# Editing an antibody Fv against an RlpA-like protein

The target was the RlpA-like protein double-psi beta-barrel domain-containing protein from Hapsidospora chrysogenum.

Target sequence: MKVTFFAQILALASLALGAPHPSDPETTAAKGRATWFHPALGACGWNHGDGDMITAVSHIRFDAFRPCGRNIRVKGPAGEAVVTVVDRCTGCARDDLDLSPVAFKKTVGDLGKGHDQVSWGWA

Starting Fv, numbered sequentially along each chain: VH: QVQLVQSGAEVKKPGASVKVSCKASGYIFLFSGMNWVRQAPGQGLEWIGWINLFNGKTKYNEKFKGRVTMTRDTSISTAYMELSRLRSDDTAVYYCATAVYLDGRLKFYWGQGTLVTVSS VL: DIQMTQSPSSLSASVGDRVTITCKASQNIYKALAWFQQKPGKAPKALIYSASTLQSGVPSRFSGSGSGTDFTLTISSLQPEDFATYYCQQLRYIPLTFGQGTKLEIK

Predicted complex (target, then binder):
């Protein structure tokens, strides 16, 4: 419901005025599948590596809200971490995350697991 | 419509400094990084460094560490690269370049280049 | 630093030829590779990123392939406007190094 206001604000973002990027007010807790990838140049135009605490979010959330630079708290079977959104995941369902290797290890565990369920929200 | 416009050519003496500007338009400046790349006459491309336009953090090629400073002014959508203690082998065209997420994909844009000549 | 080695350094080819340019990384860069075209006196233009993703507006005769250390740019049917120098760049590890370039001359 409220996503339409936020998405419209983001779509109208004429940020020449220096306004802060819009936030997704409806994402206070989400559940999805976490995978991992090797970061490089991401959709936010920034370069990151395996040791950075970062994530990609789904194309659905990225395209609607452009959450570049926002932090999220991710909770998984191995623990929790705060990560920064830096990239767009084309193969993700709406609430899935694609984590850096270090972030995956801290929240899900061994990279060989490939994926597991996590919960997350804006930090 | 995305455009990167660089400052004009410069002639410098050895030991001087140069500061090249790169003004961006047609996209959200904060949602990108600015790379600086140079090309000596008849030579290939050499990456100098990168600045995160959102937070101002920089990463430099170690070859230039101690001589290069990258900054930005978000109020005028402009990135800067300053190279100090110039030598004759710093003569090159200096480019700014960025990757911007537009229309569902990353698009790469380059400035027109700034020739810096260091006469020995 | 990751060394990027292009082959060949130069070549001559005729309109209609299939042209292949290779780029080898000194260590695994996964798919973090871009290809650029540069014409004399002009800034480079991106052709491909992420090893195989074609940039908007780039003709479909251009394609990229590879992962890990070995990457290929292919022009399936060379056109007169393809006369240029081609560079690969790795985007995985700082410094974000370029290959030395491949100059393509049209016969």
């Amino acid at each position: 419901m409220k996503v339409t206001f936020f998405a419209q604000i983001l779509a109208l973002a004429s940020l020449a005025l220096g306004a802060p990027h819009p936030s997704d007010p409806e994402t206070t807790a989400a559940k999805g599948r976490a995978t991992w990838f090797h970061p490089a140049l991401g959709a936010c135009g920034w370069n990151h590596g395996d040791g950075d605490m970062i994530t990609a979010v789904s194309h659905i959330r990225f395209d609607a809200f452009r959450p570049c630079g926002r932090n999220i708290r991710v909770k998984g079977p191995a623990g929790e971490a705060v990560v920064t959104v830096v990239d767009r995941c084309t193969g993700c369902a709406r609430d899935d995350l694609d984590l850096s290797p270090v972030a995956f290890k801290k929240t899900v565990g061994d990279l060989g697991k490939g994926h597991d369920q996590v919960s997350w929200g804006w930090a | 419509q995305v455009q990167l416009v660089q400052s004009g050519a410069e002639v410098k003496k050895p030991g001087a400094s140069v500061k090249v500007s790169c003004k961006a338009s047609g996209y959200i400046f904060l949602f990108s990084g600015m790379n600086w790349v140079r090309q000596a006459p008849g030579q290939g491309l050499e990456w100098i460094g990168w600045i995160n336009l959102f937070n101002g953090k920089t990463k430099y090629n170690e070859k230039f560490k101690g001589r290069v400073t990258m900054t930005r002014d978000t109020s005028i959508s402009t990135a800067y690269m300053e190279l100090s203690r110039l030598r004759s082998d710093d003569t090159a065209v200096y480019y700014c370049a960025t990757a911007v997420y537009l229309d569902g994909r990353l698009k790469f844009y380059w400035g027109q280049g700034t020739l810096v000549t260091v006469s020995s | 630093d990751i060394q990027m080695t292009q082959s060949p350094s130069s070549l001559s080819a005729s309109v209609g030829d299939r042209v292949t340019i290779t780029c080898k990384a000194s260590q695994n860069i996964y798919k973090a590779l871009a290809w650029f075209q540069q014409k004399p006196g002009k800034a480079p233009k991106a052709l491909i990123y992420s090893a195989s993703t074609l940039q908007s507006g780039v003709p479909s005769r251009f394609s990229g392939s590879g992962s890990g250390t070995d990457f290929t740019l292919t022009i399936s049917s060379l056109q007169p406007e393809d006369f240029a120098t081609y560079y690969c760049q790795q985007l995985r590890y700082i410094p974000l190094t370029f290959g030395q370039g491949t100059k393509l001359e049209i016969k």

All structures and outcomes here were computed predictions, not laboratory measurements.

## Trial 1: Heavy-chain G33H and L106Y

The first trial combined heavy-chain G33H and L106Y. G33, in CDR-H1, formed a backbone-to-backbone hydrogen bond with the target's G45, while L106, in CDR-H3, lay against target loop residues L41 and A43.

The prediction was that the pair greatly weakened binding, so the starting design remained the incumbent. No reliable binding mode emerged. Either larger side chain may have crowded the target's loop, but their effects could not be separated.

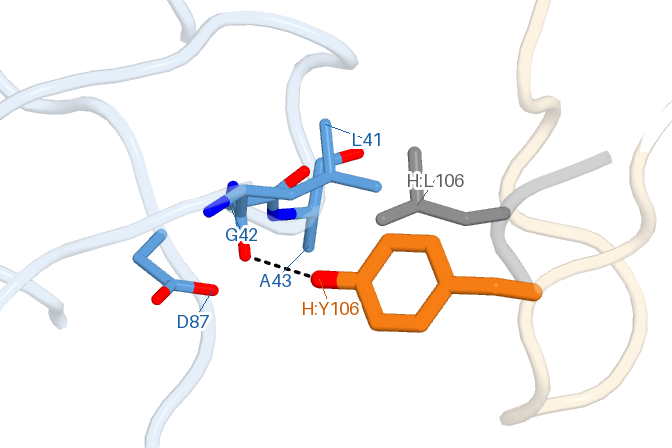
Heavy-chain L106Y is shown near target L41, G42, A43 and D87, with the old side chain gray, the new one orange and target residues blue. Only one of the repeated predictions is pictured each time, with dashes for its possible hydrogen bonds; some don't hold up in repeat predictions, and the text doesn't count them.

## Trial 2: Heavy-chain L106V

Heavy-chain L106V shortened the leucine that touched the target's L41 and A43.

Applied to the incumbent, the edit yielded a far looser predicted binder and was dropped. The complex could not be modelled with confidence. Valine is still hydrophobic, so leucine's reach and shape probably mattered as well.

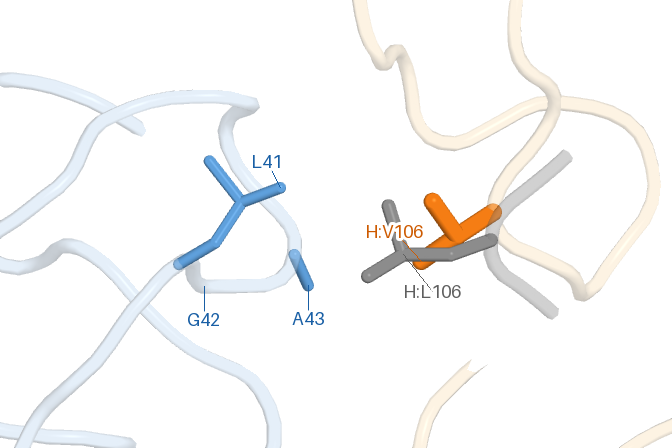
Heavy-chain L106V is shown with target L41, G42 and A43.

## Trial 3: Heavy-chain L106S

Heavy-chain L106S placed a small, polar residue at the same contact with the target's L41 and A43.

The predicted outcome was a large loss of binding, again without a dependable structure, and leucine stayed. Serine offers little nonpolar surface. Together, the substitutions suggested that this patch needed a hydrophobic partner of closely matched size.

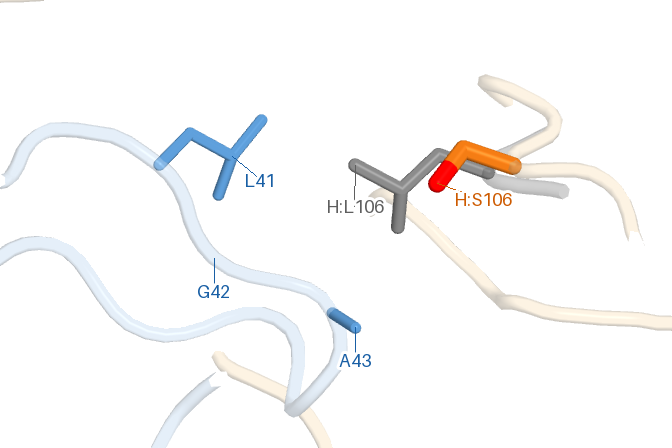
Heavy-chain L106S is overlaid on the earlier design's pose beside target L41, G42 and A43.

## Trial 4: Heavy-chain A99Y and light-chain A32W

Heavy-chain A99Y and light-chain A32W replaced two alanines with aromatics. The former alanine, in CDR-H3, rested against the target's L41; the latter, in CDR-L1, only grazed its A40.

The pair was predicted to weaken binding severely and was discarded. The placement of the Fv became uncertain. One or both rings may have been too bulky for the space around the target's loop.

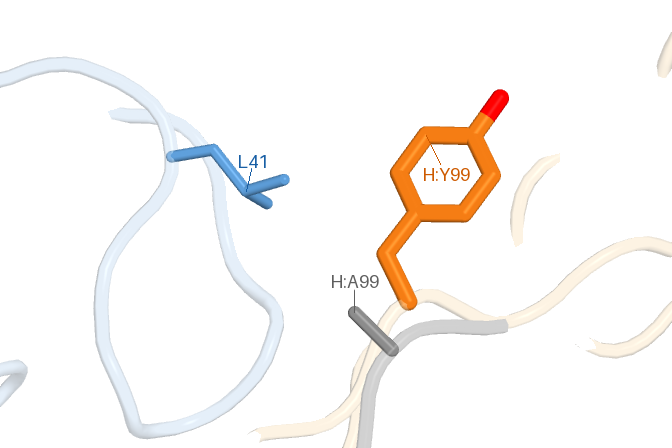
Heavy-chain A99Y is shown with target L41.

## Trial 5: Heavy-chain G104Y and light-chain R92K

This trial paired heavy-chain G104Y with light-chain R92K. G104, in CDR-H3, had no consistent target contact, whereas R92, in CDR-L3, formed a salt bridge with the target's D50.

These edits yielded a tighter predicted binder, which became the incumbent. Heavy-chain Y104 met the target's helical residue D63. Light-chain K92 kept the salt bridge and added a hydrogen bond to the target's P39 backbone, although light-chain L91 lost contact with target L41. The added ring surface, the new hydrogen bond or both could have accounted for the gain.

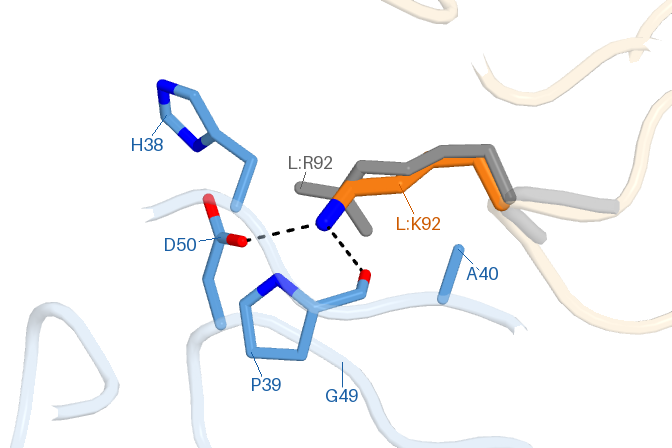
Light-chain R92K is shown with target H38, P39, A40, G49 and D50.

## Trial 6: Heavy-chain S32D

Heavy-chain S32D altered a CDR-H1 residue whose backbone hydrogen-bonded to the target's W46.

The computed outcome was a large loss of binding, and serine was retained. No convincing complex formed in the model. Where backbones approach this closely, a larger, charged side chain may have been hard to accommodate.

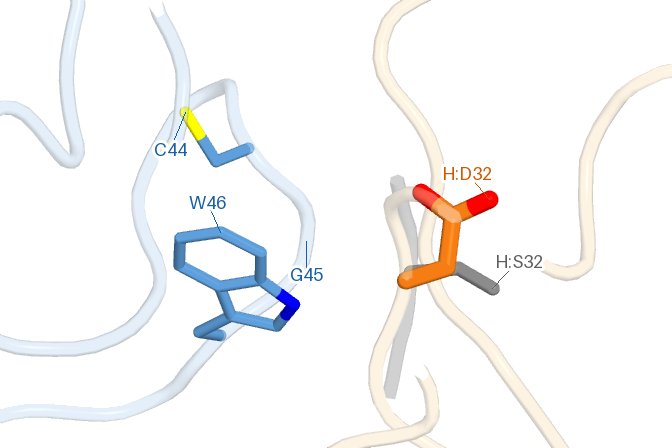
Heavy-chain S32D is overlaid on the earlier design's pose beside target C44, G45 and W46.

## Trial 7: Light-chain Y30F

Light-chain Y30F removed the hydroxyl from a CDR-L1 ring that lay against the target's H38.

The prediction was that binding remained essentially unchanged, so the incumbent stood. Phenylalanine made the same contact, suggesting that the hydroxyl contributed little.

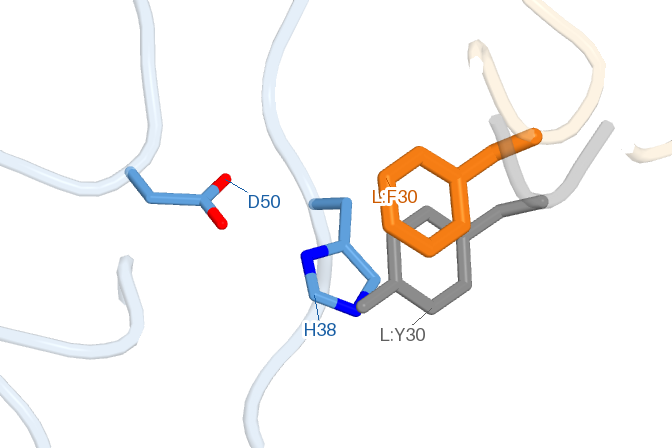
Light-chain Y30F is shown with target H38 and D50.

## Trial 8: Light-chain I94F

Light-chain I94F changed a CDR-L3 residue that had no persistent contact with the target.

The edit yielded a far tighter predicted binder and was carried forward. The new ring reached the target's N47. Elsewhere, target W46 gained a hydrogen bond with the heavy-chain L30 backbone and a contact with heavy-chain F31, while heavy-chain L106 lost touch with target A43. Phenylalanine probably filled a gap that isoleucine could not span, and may have helped seat CDR-H1.

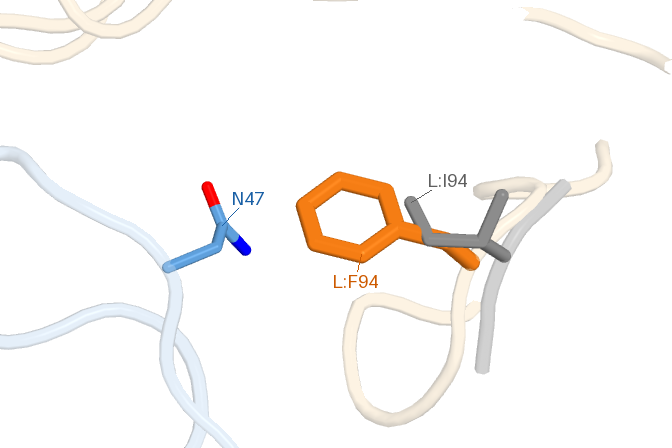
Light-chain I94F is shown with target N47, the old binder overlaid on the new pose.

## Trial 9: Heavy-chain Y101A and F108M

Heavy-chain Y101A and F108M replaced two CDR-H3 aromatics. Y101 contacted the target's A43, F62 and R88, also hydrogen-bonding to that arginine; F108 pressed against the target's L41.

The predicted outcome was a large loss of binding, and neither edit was kept. Heavy-chain A101 merely brushed target A43 and R66, and M108 scarcely reached target L41. Lost ring packing was the likely cause, though each site's share was unknown.

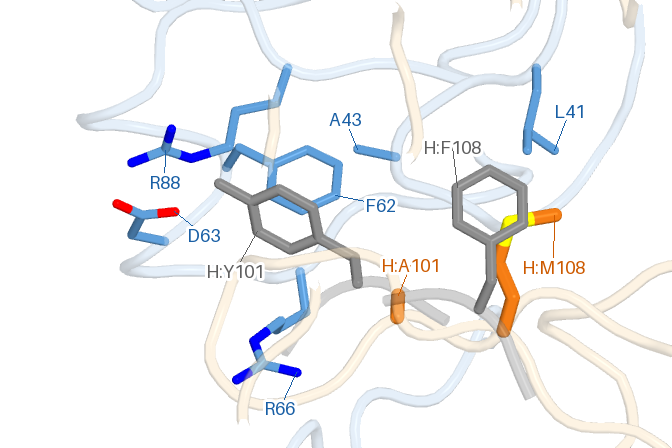
Heavy-chain Y101A and F108M are shown with target L41, A43, F62, D63, R66 and R88.

## Trial 10: Heavy-chain Y101M and light-chain K92Y

Heavy-chain Y101M replaced the same ring beside target A43, F62 and R88. Light-chain K92Y replaced the lysine that bonded to target P39 and D50.

Together they were predicted to weaken binding sharply, and the incumbent stayed. Heavy-chain M101 retained only target A43, while light-chain Y92 made just a neutral hydrogen bond to target D50. Heavy-chain Y104 newly touched target R88, and light-chain Y30 hydrogen-bonded to target H38, but these apparently could not offset the missing ring, charge or both.

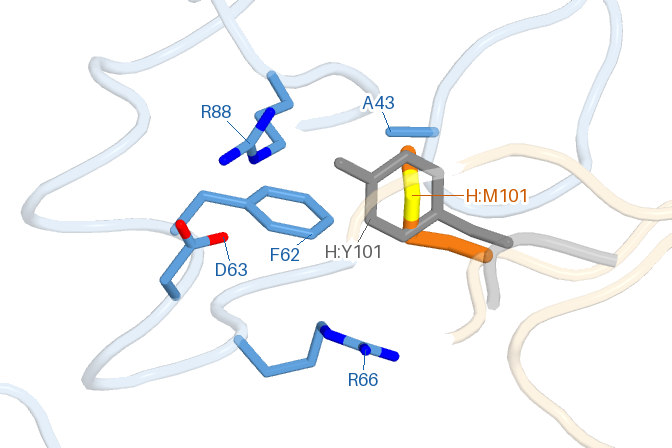
Heavy-chain Y101M is shown with target A43, F62, D63, R66 and R88.

## Trial 11: Heavy-chain W50L and Y101F

Heavy-chain W50L shrank a CDR-H2 residue that by then only skimmed target W46 and N47. Heavy-chain Y101F removed the hydroxyl from the ring adjoining target A43, F62 and R88.

The pair yielded a tighter predicted binder and became the incumbent. Heavy-chain L50 settled against target N47, and F101 contacted target A43, F62, R66 and R88. Heavy-chain L106 regained target A43, while the light-chain L91 backbone lost its hydrogen bond to target N47. Neither edit could be credited alone, but the tyrosine's hydrogen bond appeared dispensable when a ring remained to cover the phenylalanine and arginines.

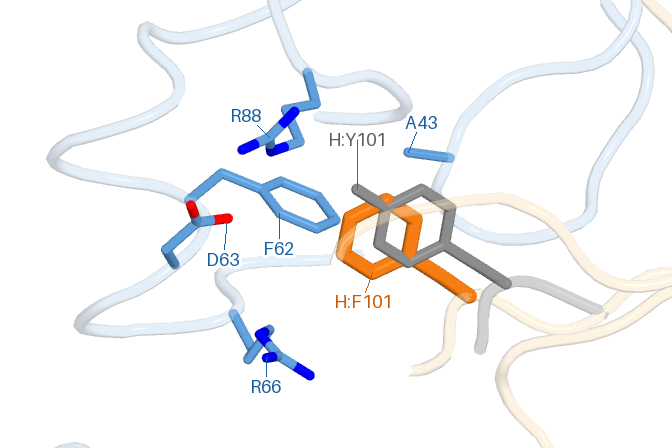
Heavy-chain Y101F is shown with target A43, F62, D63, R66 and R88.

## Trial 12: Heavy-chain I28L

Heavy-chain I28L altered a CDR-H1 residue with no regular target contact.

The computed outcome was no real change in binding, and the edit was set aside. Leucine found no lasting partner either, consistent with a position outside the interface.

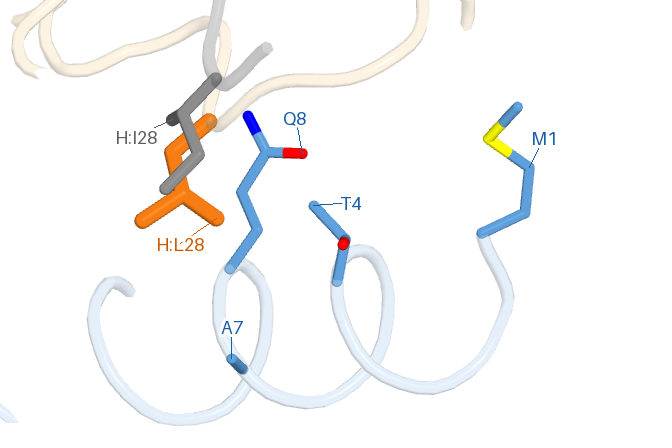
Heavy-chain I28L is shown with target M1, T4, A7 and Q8.

## Trial 13: Heavy-chain N52S and F108L

Heavy-chain N52S and F108L shortened side chains that touched the target's W46 and L41, respectively. N52 belonged to CDR-H2.

The prediction was that binding weakened greatly, so both were rejected. Heavy-chain S52 still met target W46, but L108 lost its hold on the target and the Fv shifted. Target W46 gained heavy-chain L50, K57 and K59 as neighbours but lost its hydrogen bonds to the heavy-chain L30 and S32 backbones. Heavy-chain F31 also left target C68. Either edit may have unseated CDR-H1.

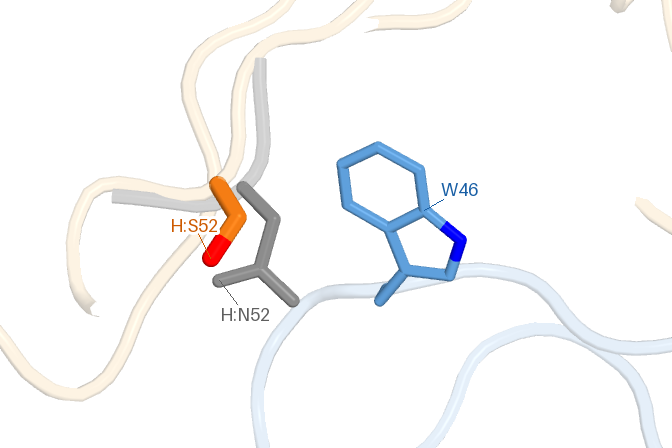
Heavy-chain N52S is shown with target W46, the old binder overlaid on the new pose.

## Trial 14: Heavy-chain L50I

Heavy-chain L50I moved the branch point of the side chain lying against the target's N47.

The edit yielded a binder predicted to be equivalent to the incumbent, which was retained. Isoleucine only grazed target N47, suggesting that close packing from this position mattered little.

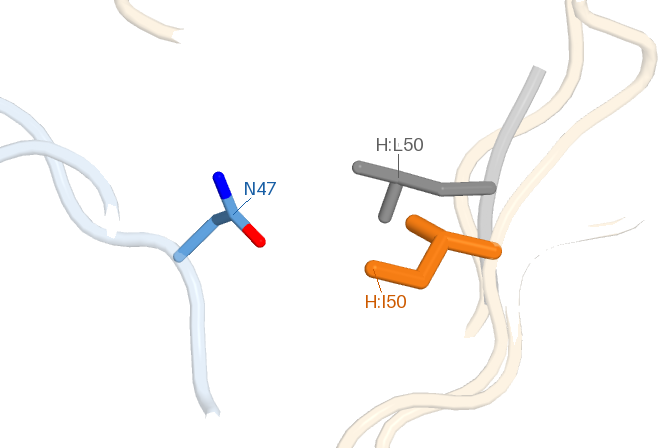
Heavy-chain L50I is shown with target N47.

## The resulting design

The best design came from trial 11 and carried heavy-chain W50L, Y101F and G104Y with light-chain R92K and I94F. It was predicted to bind far better than the start, through a confidently modelled interface.

Final sequence: VH: QVQLVQSGAEVKKPGASVKVSCKASGYIFLFSGMNWVRQAPGQGLEWIGLINLFNGKTKYNEKFKGRVTMTRDTSISTAYMELSRLRSDDTAVYYCATAVFLDYRLKFYWGQGTLVTVSS VL: DIQMTQSPSSLSASVGDRVTITCKASQNIYKALAWFQQKPGKAPKALIYSASTLQSGVPSRFSGSGSGTDFTLTISSLQPEDFATYYCQQLKYFPLTFGQGTKLEIK

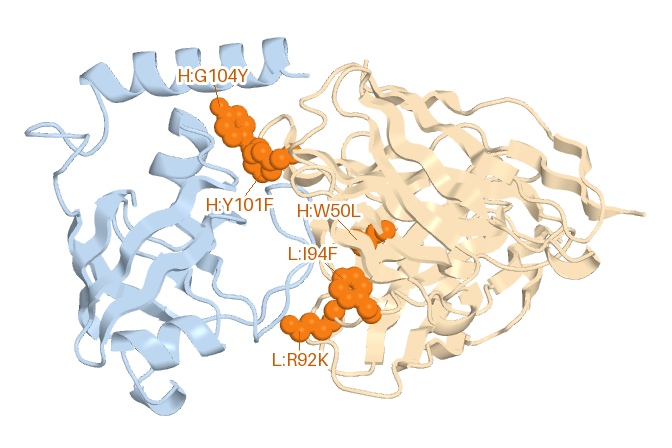
The final complex is shown with the target pale blue, the binder pale orange and side chains differing from the start as orange spheres.

## What this target wanted from a binder

The predictions favored a close fit around the target's loop from H38 to D50. Target L41 and A43 were best served by heavy-chain L106, with A99 and F108 also enclosing L41. Target G45 and W46 hydrogen-bonded to the CDR-H1 backbone, where small heavy-chain S32 and G33 were retained, while heavy-chain F31, N52 and F54 surrounded W46.

Aromatic rings were favored at light-chain 94, against target N47, and at heavy-chain 101, against target F62, R66 and R88. Heavy-chain Y104 at target D63 and positively charged light-chain K92 at target D50 helped as a pair. Light-chain 30 accepted tyrosine or phenylalanine, and heavy-chain 50 leucine or isoleucine.

The predictions argued against shrinking heavy-chain L106 or placing aspartate at heavy-chain 32. On the evidence of paired edits only, they also disfavored adding bulk at small residues facing the loop and removing the rings at heavy-chain 101 and 108.